Substitutions in a minibinder against a Neolewinella acyl-CoA thioester hydrolase

The starting design was a 65-residue minibinder that sat against an exposed strand of a Neolewinella acyl-CoA thioester hydrolase, possibly one domain of the full protein. All structures and effects on binding described here were computed, and none was measured.

Target sequence: MMRVVPQSSVTSPAPSAGKIYHETILSVRFCEVDSYQIVWHGNYVNYLEVGREAFGKKFGISYQSLIDRGLRAPIIHVEMNYRRSLKYGDRFLVLTEYVEKPQAKICFSYKLTSLDGKIIYCRGKTEQALQDIDTGRTLPSLPDWHAGWLAQAKSMI

Starting design: MITIYIRLRGRHFVLIIYDDGSWDFRELPPSEAPKFEEDDDDYPDDDPDADIQLDIMRTYFLPNQ

Here is the predicted structure of the unmutated complex.
């Protein structure tokens, strides 16, 4: 089991005050490194996805939750700030924070850190466009359920 | 279409992936890049891992490779 749910005893970096967030612990797998034994930059986007799905399952905005609401949410924008290399065998934290936007988007910010939070490997941001699953059209505004979801998610912190 | 902005050791790039699977990749001047957080945790100047990452990126994304 290579991508386990975070252990509660891990010291995490300080999250932004008042933000909805989730922490996921990962280990670099052998298949994620190349002949230089460093993690290729493309795999960091996959680490963001793991953090994003774990967040979504905890707070009820996972990929499946959106499908159940008749929506899809493809990534349309990514920002990656590479600070230090991850190497085979490293264990690290993915801190995933929800970023509120007025547009019909689901946005997250991410930090990939050492388990004690003292080393930042990467910072990331993603934006997903909310689209009607049948027509593929981007919604003109956030769906009516979003405000209720956000209030509930904030109450869970 | 997916737009990916990248910062590595103070250099900025954009990768644009179009719906047909084609893509463009170029280096950006800092004035055209998103604002990234700056702090003390950037790659050290002599860290070969950053150079390796830049070489991998050039190999995979530059069409003349």
């Amino acid at each position: 089991m290579m991508r386990v749910v975070p252990q509660s005893s891990v010291t995490s970096p300080a999250p932004s005050a008042g933000k909805i967030y989730h922490e996921t612990i990962l280990s670099v797998r052998f298949c994620e490194v190349d002949s230089y034994q460093i993690v290729w930059h493309g795999n960091y986007v996959n680490y963001l996805e793991v953090g994003r799905e774990a967040f979504g399952k905890k707070f009820g905005i996972s990929y499946q939750s959106l499908i159940d609401r008749g929506l899809r949410a493809p990534i349309i924008h990514v920002e990656m700030n590479y600070r230090r290399s991850l190497k085979y065998g490293d264990r690290f934290l993915v801190l995933t924070e929800y970023v509120e936007k007025p547009q019909a988007k689901i946005c997250f910010s991410y930090k990939l850190t050492s388990l004690d939070g003292k080393i930042i490997y990467c910072r990331g941001k993603t934006e997903q466009a909310l689209q009607d699953i049948d027509t593929g059209r981007t919604l003109p505004s956030l769906p009516d359920w979003h405000a209720g979801w956000l209030a509930q998610a904030k109450s869970m912190i | 279409m997916i737009t990916i902005y990248i910062r590595l050791r103070g250099r900025h790039f954009v990768l644009i992936i179009y719906d047909d699977g084609s893509w463009d990749f170029r280096e950006l001047p800092p004035s055209e890049a998103p604002k990234f957080e700056e702090d003390d945790d950037d790659y050290p100047d002599d860290d070969p891992d950053a150079d390796i990452q830049l070489d991998i990126m050039r190999t995979y994304f530059l069409p003349n490779q």

The binder's first strand paired with the target's through backbone hydrogen bonds from Thr3, Tyr5 and Arg7 to target Ile76, Val78, Met80 and Tyr82. Binder Ile2, Ile4 and Ile6 rested on target Ile75, Val78 and Tyr82, respectively. An acidic binder loop formed salt bridges with target Arg83 and Arg123, and the binder's helix lay across target Tyr36, Ile38, Trp40 and His41.

1. Under p.Phe36Leu/Glu37Leu/Gln53Glu/Ile56Leu, the interface was predicted to be about as strong as before, and the starting design remained the running best. The binder shifted: Leu37 gave up the salt bridge to target Arg123, and Leu56 lost touch with target Trp40. Binder Glu53 hydrogen-bonded to target His41 but lay near the like-charged Asp34, while binder Leu36 reached target Arg123, Gly124 and Lys125. Gains and losses may have cancelled.

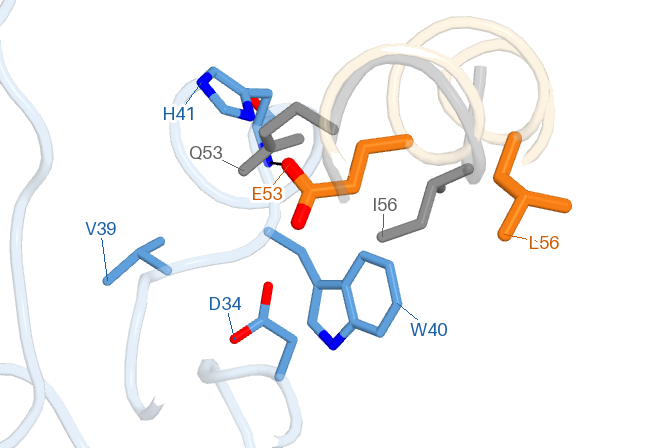
p.Gln53Glu/Ile56Leu near target Asp34, Trp40 and His41, with old side chains gray, new ones orange and target residues blue. In every panel, a dashed line is a polar contact in that particular model; the discussion ignores those that don't recur across predictions.

2. When p.Arg9Ala/Glu37Asp/Gln53Met/Phe61Tyr was applied, modelled binding strengthened, and this mutant became the running best. In the binder's helix, Met53 lay against target His41, and Tyr61 left target Trp40 to hydrogen-bond with His41 and pack against it. A flexible nonpolar chain and a phenolic ring plausibly suited this aromatic patch, although no substitution was tested alone. Binder Asp37 lost the salt bridge to target Arg123, and Ala9, like the arginine before it, only grazed target Tyr82.

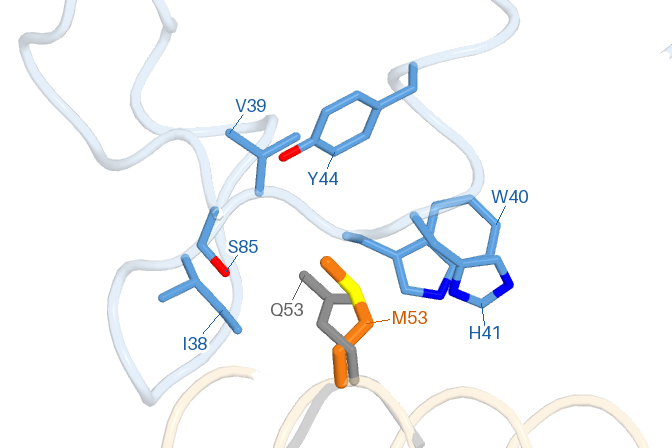
p.Gln53Met beside target Ile38, Trp40, His41 and Tyr44.

3. The p.Tyr5His/Leu8Tyr/Met53Lys/Tyr61His mutant was predicted to lose much of the running best's affinity. No reliable bound arrangement emerged. The original binder residues had touched target His77 and Glu79 (Tyr5), Tyr82 (Leu8) and His41 (Met53 and Tyr61). A charge in place of methionine may have been costly, but both the strand and the helix had changed.

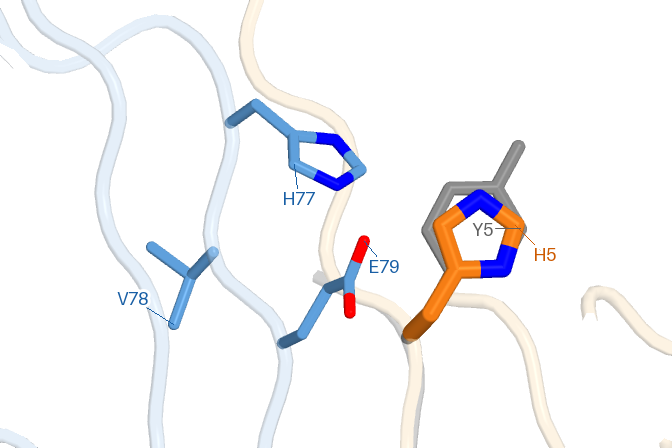
p.Tyr5His with target His77, Val78 and Glu79.

4. Where p.Ile4Lys/Asp40Glu/Ile56Ala was made, computed affinity fell steeply. The binder could not be placed with confidence. Its Ile4 had covered target Val78, a nonpolar surface presumably ill suited to lysine. The mutant also lengthened binder Asp40, which had hydrogen-bonded to target Asn81, and shortened binder Ile56, which had rested on target Asp34.

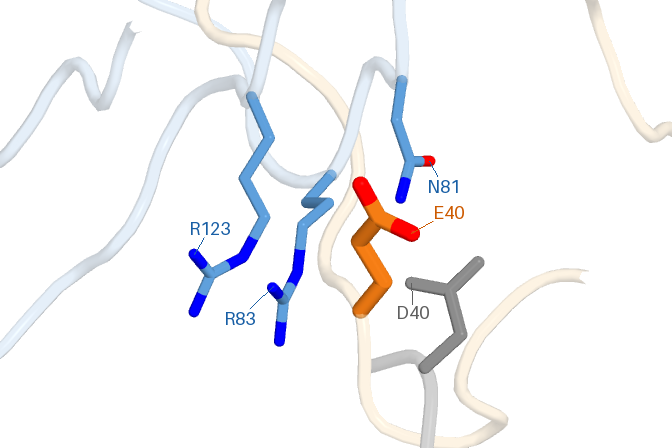
p.Asp40Glu, overlaid on the earlier pose, with target Asn81, Arg83 and Arg123.

5. Prediction placed p.Ile2Val/Asp42Lys above the running best, and both substitutions were carried forward. Binder Val2, smaller than isoleucine but similarly branched, still lay against target Ile75. Binder Asp42 had only brushed target Arg83, and Lys42 made no lasting contact. The contacts did not explain the gain.

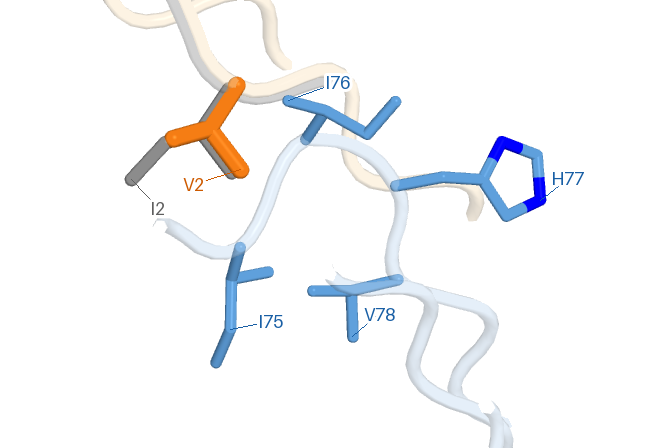
p.Ile2Val beside target Ile75, Ile76, His77 and Val78.

6. According to the prediction, p.Phe36Leu/Asp47Gln/Met53Tyr/Tyr60Trp bound worse than the running best. Binder Met53 had by now settled among target His41, Tyr44, Tyr82 and Ser85, whereas the rigid Tyr53 held none of them in a shifted pose. Binder Trp60 moved from target Trp40 to Gly42 and Val45, and Leu36 scarcely reached target Asn81. Binder Gln47 hydrogen-bonded to target His41 and Ser85, which apparently did not compensate.

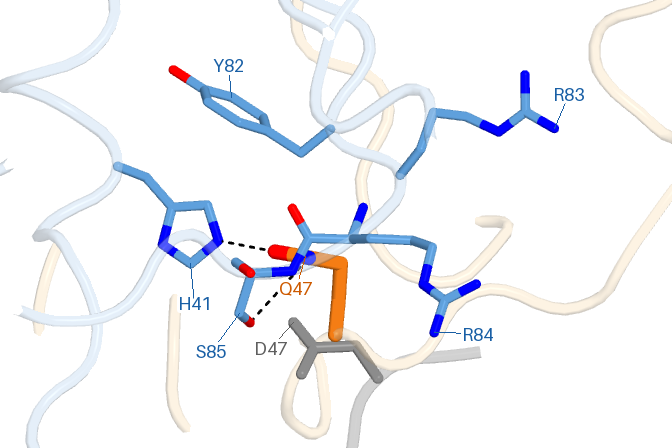
p.Asp47Gln with target His41, Tyr82, Arg83 and Ser85, the old binder overlaid on the new pose.

7. Under p.Asp41Glu/Ile52Ser/Met57Tyr, the modelled interface became far weaker. Binder Ile52 had packed against target Tyr36 and Ile38, but the small, polar Ser52 merely skimmed target His41. Binder Tyr57 lost methionine's contact with His41, and the salt bridge from binder Asp49 to target Lys87 disappeared. Binder position 41 had no lasting contact before or after, so a loosened helix seemed the likelier cause.

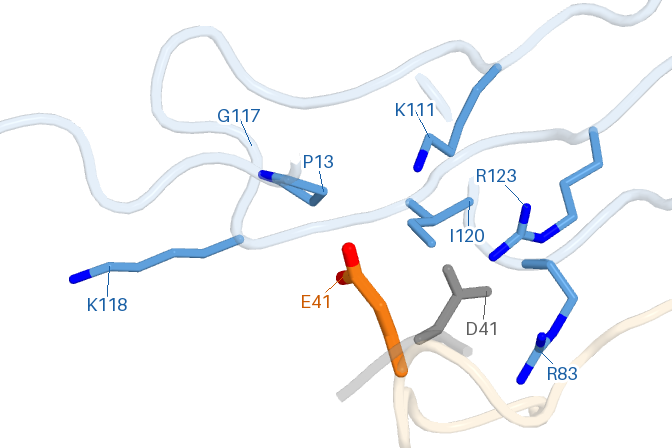
p.Asp41Glu with target Arg83, Lys118, Ile120 and Arg123.

8. When p.Ile6Glu/Tyr43Phe/Asp45Met/Ile52Glu was applied, predicted binding weakened sharply. The model found no trustworthy placement. Glutamates replaced binder isoleucines that had covered target Tyr82 (Ile6) and Tyr36 and Ile38 (Ile52), and burying charge on such surfaces is generally costly. Binder Met45 could not keep aspartate's salt bridge to target Arg83, a residue that binder Tyr43 had only grazed.

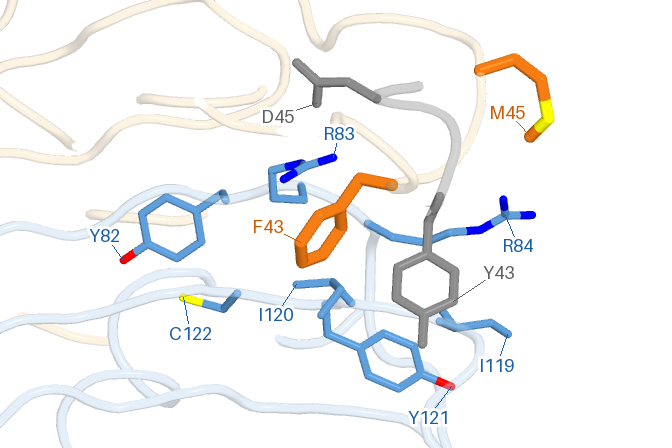
p.Tyr43Phe/Asp45Met, overlaid on the earlier pose, near target Arg83, Arg84 and Ile120.

9. The p.Ile4Gly/Ile6Val/Phe36Val/Lys42Leu mutant was expected to lose a great deal of affinity. Its position on the target was unresolved. Smaller residues replaced those that had rested on target Val78, Tyr82 and Asn81, while binder Lys42 had made no lasting contact. Glycine, which lacks a side chain and favors strands poorly, may have undermined both packing and backbone pairing.

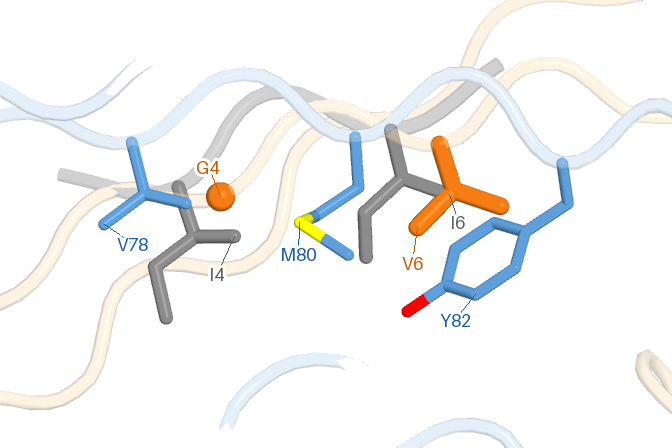
p.Ile4Gly/Ile6Val, overlaid on the earlier pose, with target Val78, Met80 and Tyr82.

10. Where p.Val2Ala/Arg7Glu/Tyr60His/Tyr61Phe was made, computed affinity dropped a long way. Binder Glu7 kept arginine's hydrogen bonds and removed the like-charge pairing with target Arg83, and His60 still lay on target Trp40. However, binder Ala2 hardly reached target Ile75, and Phe61 left target His41 for a glancing contact with Trp40. Thinner packing at these two sites may have outweighed any electrostatic relief.

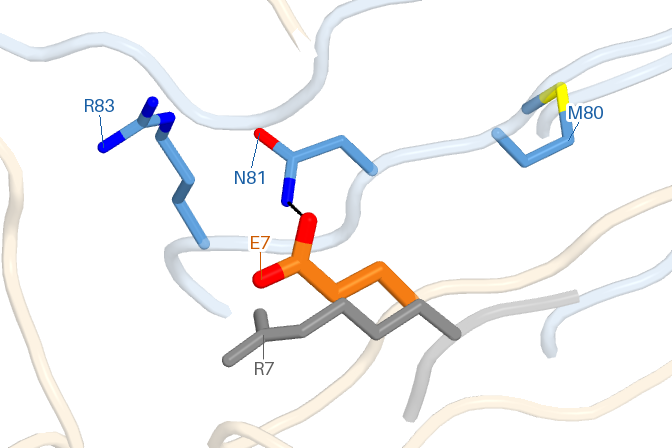
p.Arg7Glu with target Met80, Asn81 and Arg83.

11. Prediction placed p.Leu8Ile/Ala50Asn/Arg58Leu about level with the running best, which was retained. Binder Ile8 packed against target Tyr82 as leucine had, and position 58 stayed clear of the target. Binder Asn50 added a hydrogen bond to the backbone of target Arg83 where alanine had made no lasting contact, perhaps offset by the loss of one from binder Asp47 to target Ser85.

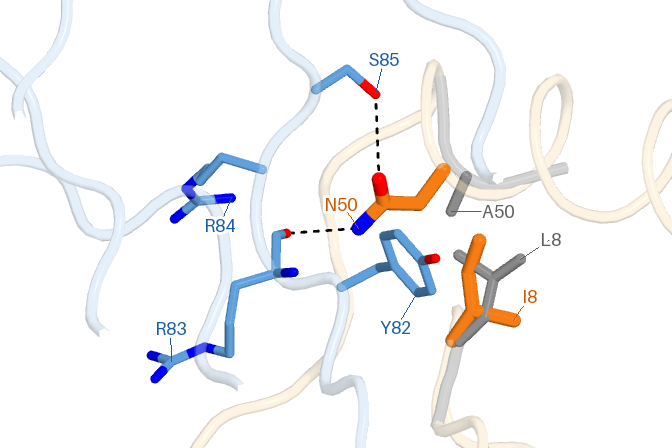
p.Leu8Ile/Ala50Asn with target Tyr82, Arg83, Arg84 and Ser85.

12. According to the prediction, p.Leu8Val/Asp39Thr/Asp41Phe/Met53Leu bound less well than the running best. The binder moved, with Val8 still on target Tyr82, Phe41 newly on target Arg83 and Thr39 brushing target Arg123. Binder Leu53 lost methionine's contacts with target His41, Tyr44, Tyr82 and Ser85. Since tyrosine had lost them too, that site appeared to suit a slender, unbranched chain, rather than any hydrophobic one.

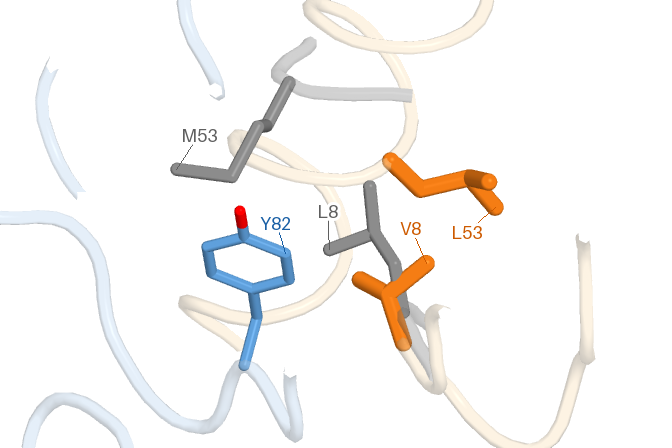
p.Leu8Val/Met53Leu with target Tyr82, the old binder overlaid on the new pose.

13. Under p.Tyr5His/Asp24Glu/Asp45Glu/Met53Gly, the interface was predicted to become much weaker. No dependable complex was obtained. Binder Gly53 removed the side chain lying between target His41 and Tyr82 and may have destabilized the helix. Binder Tyr5 had covered target His77, Asp45 had paired with target Arg83, and Asp24 had been clear of the interface. As in mutant 3, positions 5 and 53 changed together, so their effects were inseparable.

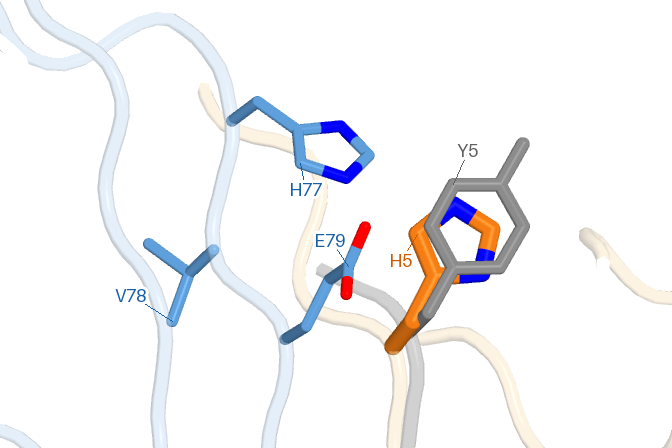
p.Tyr5His beside target His77, Val78 and Glu79.

14. When p.Val2Phe/Tyr43Lys/Tyr60Phe was applied, modelled binding weakened greatly. Binder Phe2 extended valine's contact with target Ile75 to Ile76 and Val78, and Phe60 remained on target Trp40. Binder Lys43 lost only a faint contact with target Arg83. The contacts did not account for so large a decline, although a new positive charge near the target's arginines may have contributed.

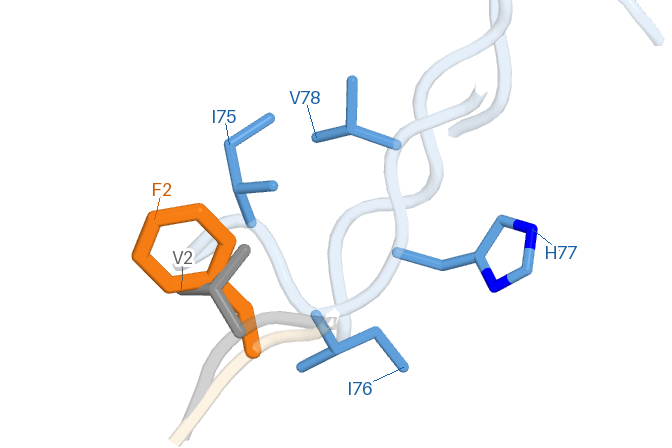
p.Val2Phe with target Ile75, Ile76 and Val78.

15. The p.His12Tyr/Ala50Asn/Arg58Leu mutant was predicted to gain affinity and became the running best. Binder Asn50, whose amide can both donate and accept hydrogen bonds, engaged target Ser85 and the backbone of Arg83, while binder Asp47 lost a bond to Ser85. Binder positions 12 and 58 stayed off the interface. Mutant 11 had shared Asn50 and Leu58 without a gain, so the added bond to Ser85 or an indirect effect of binder Tyr12 may have mattered.

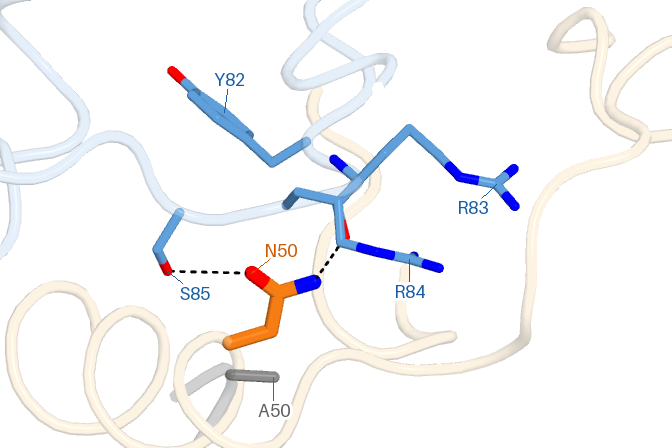
p.Ala50Asn with target Tyr82, Arg83, Arg84 and Ser85.

16. Where p.Pro30Lys/Glu32Gln/Asp51Leu was made, computed affinity was roughly preserved, and the running best was kept. None of these binder positions, two in a loop and one in the helix, held a lasting target contact before or after. Binder Asp39 gained salt bridges to target Arg83 and Arg123 without evident benefit.

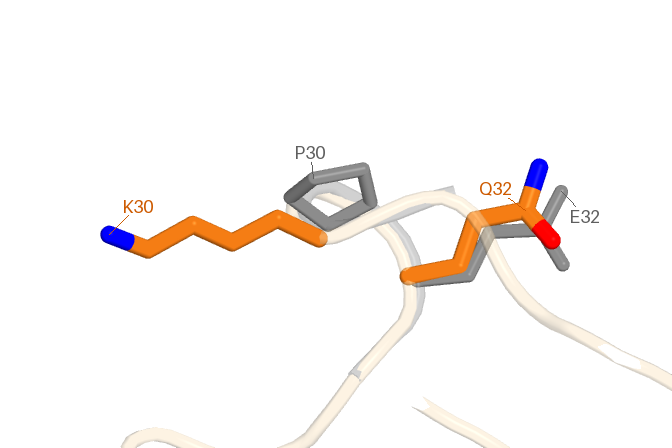
p.Pro30Lys/Glu32Gln, with no target residue close enough to be drawn.

17. Prediction placed p.Leu8Ile/Asp24Glu roughly on a par with the running best, and neither substitution was carried forward. Binder Ile8 again matched leucine's packing on target Tyr82, as might be expected from a nonpolar side chain of equal size. Binder position 24, in the third strand, remained off the interface. A salt bridge appeared between binder Asp45 and target Arg83 without improving the outcome.

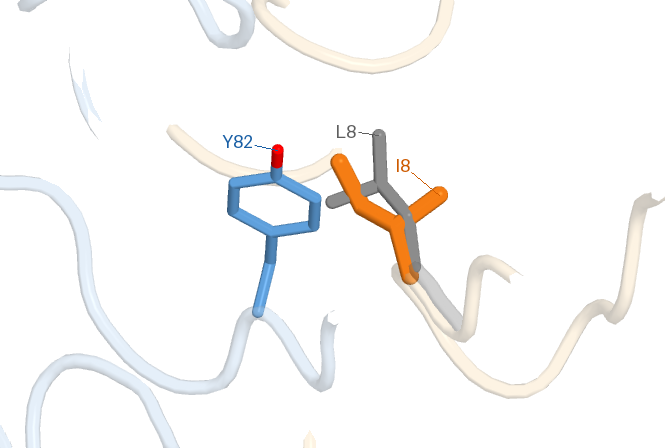
p.Leu8Ile beside target Tyr82.

18. According to the prediction, p.Tyr5Leu/Leu8Val/Glu38Gln/Met57Ile bound more weakly than the running best. Binder Leu5 kept the backbone pairing and touched target His77 and Glu79. Binder Val8 and Ile57 stayed on target Tyr82 and His41, respectively, and position 38 remained free. Smaller or differently branched side chains may have fitted less closely, and binder Asn50 also lost its hydrogen bond to target Ser85.

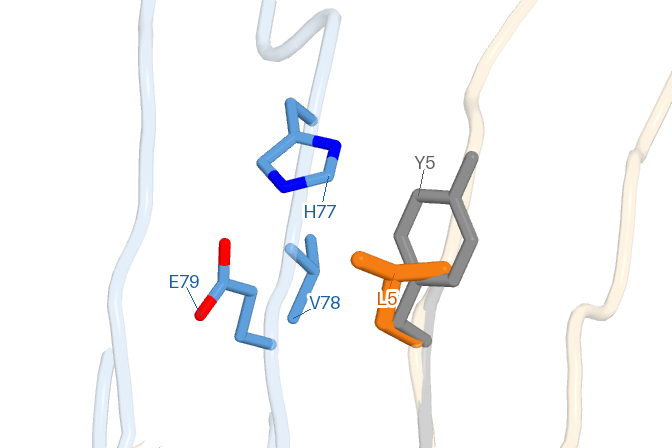
p.Tyr5Leu with target His77, Val78 and Glu79.

19. Under p.Arg7Tyr/Pro44Gln/Tyr61Gln, the modelled interface became far weaker. Binder Tyr7 kept the backbone pairing but lost the hydrogen bond to target Asn81, and Gln61 lost the aromatic contact with target His41. Binder Gln44 gained a backbone hydrogen bond to target Arg84, which proline had only skimmed. As in mutant 10, positions 7 and 61 changed together, and removing the charge near target Arg83 brought no net benefit.

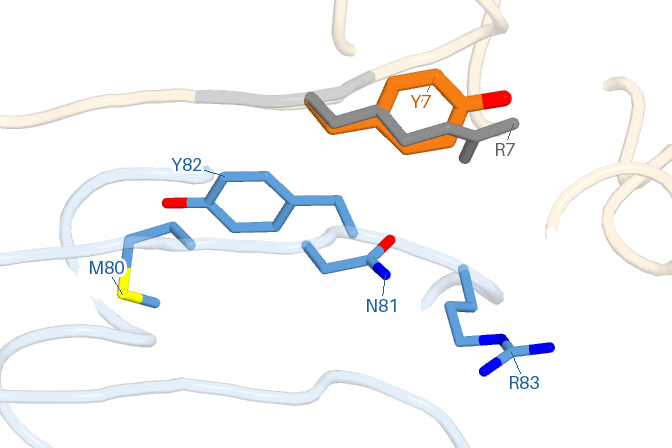
p.Arg7Tyr with target Met80, Asn81, Tyr82 and Arg83.

The best design overall was mutant 15, which carried p.Ile2Val/Arg9Ala/His12Tyr/Glu37Asp/Asp42Lys/Ala50Asn/Gln53Met/Arg58Leu/Phe61Tyr. It was predicted to bind far better than the starting design, with a confidently modelled interface.

Final design: MVTIYIRLAGRYFVLIIYDDGSWDFRELPPSEAPKFDEDDDKYPDDDPDNDIMLDIMLTYYLPNQ

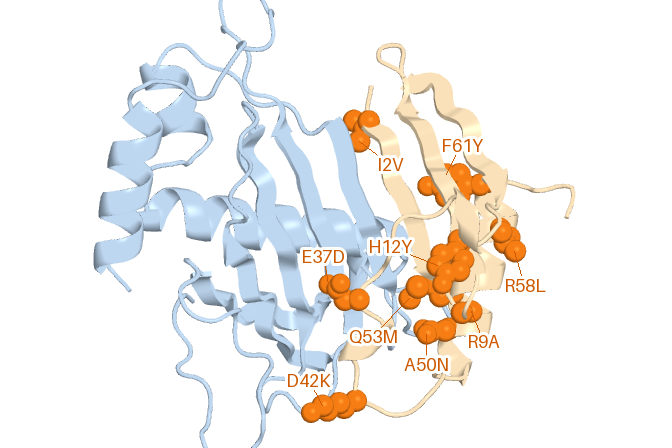
The final complex, with the target pale blue, the binder pale orange and side chains that differ from the start as orange spheres.

The predictions favored a binder strand paired with the target from Ile76 to Tyr82, although grouped substitutions left each residue's share uncertain. The preferred strand had a medium-sized branched residue at position 2 against target Ile75, isoleucines at 4 and 6 against target Val78 and Tyr82, and Tyr5 over target His77. It also kept Arg7 bonded to target Asn81, with leucine or isoleucine at 8.

On the binder's helix, the predictions favored Ile52 against target Tyr36 and Ile38, and the flexible Met53 among target His41, Tyr44, Tyr82 and Ser85. Binder Met57 and Tyr61 were preferred against target His41, and Tyr60 against target Trp40. Polar contacts completed the site, with binder Asn50 bonded to target Arg83 and Ser85, and binder Asp49 paired with target Lys87.

Extra salt bridges from the acidic loop brought no evident predicted gain. The changes to avoid, on these predictions, were charged or very small residues at binder positions 4, 6 and 52, replacing Met53, and losing the tyrosines at 5, 43, 60 and 61.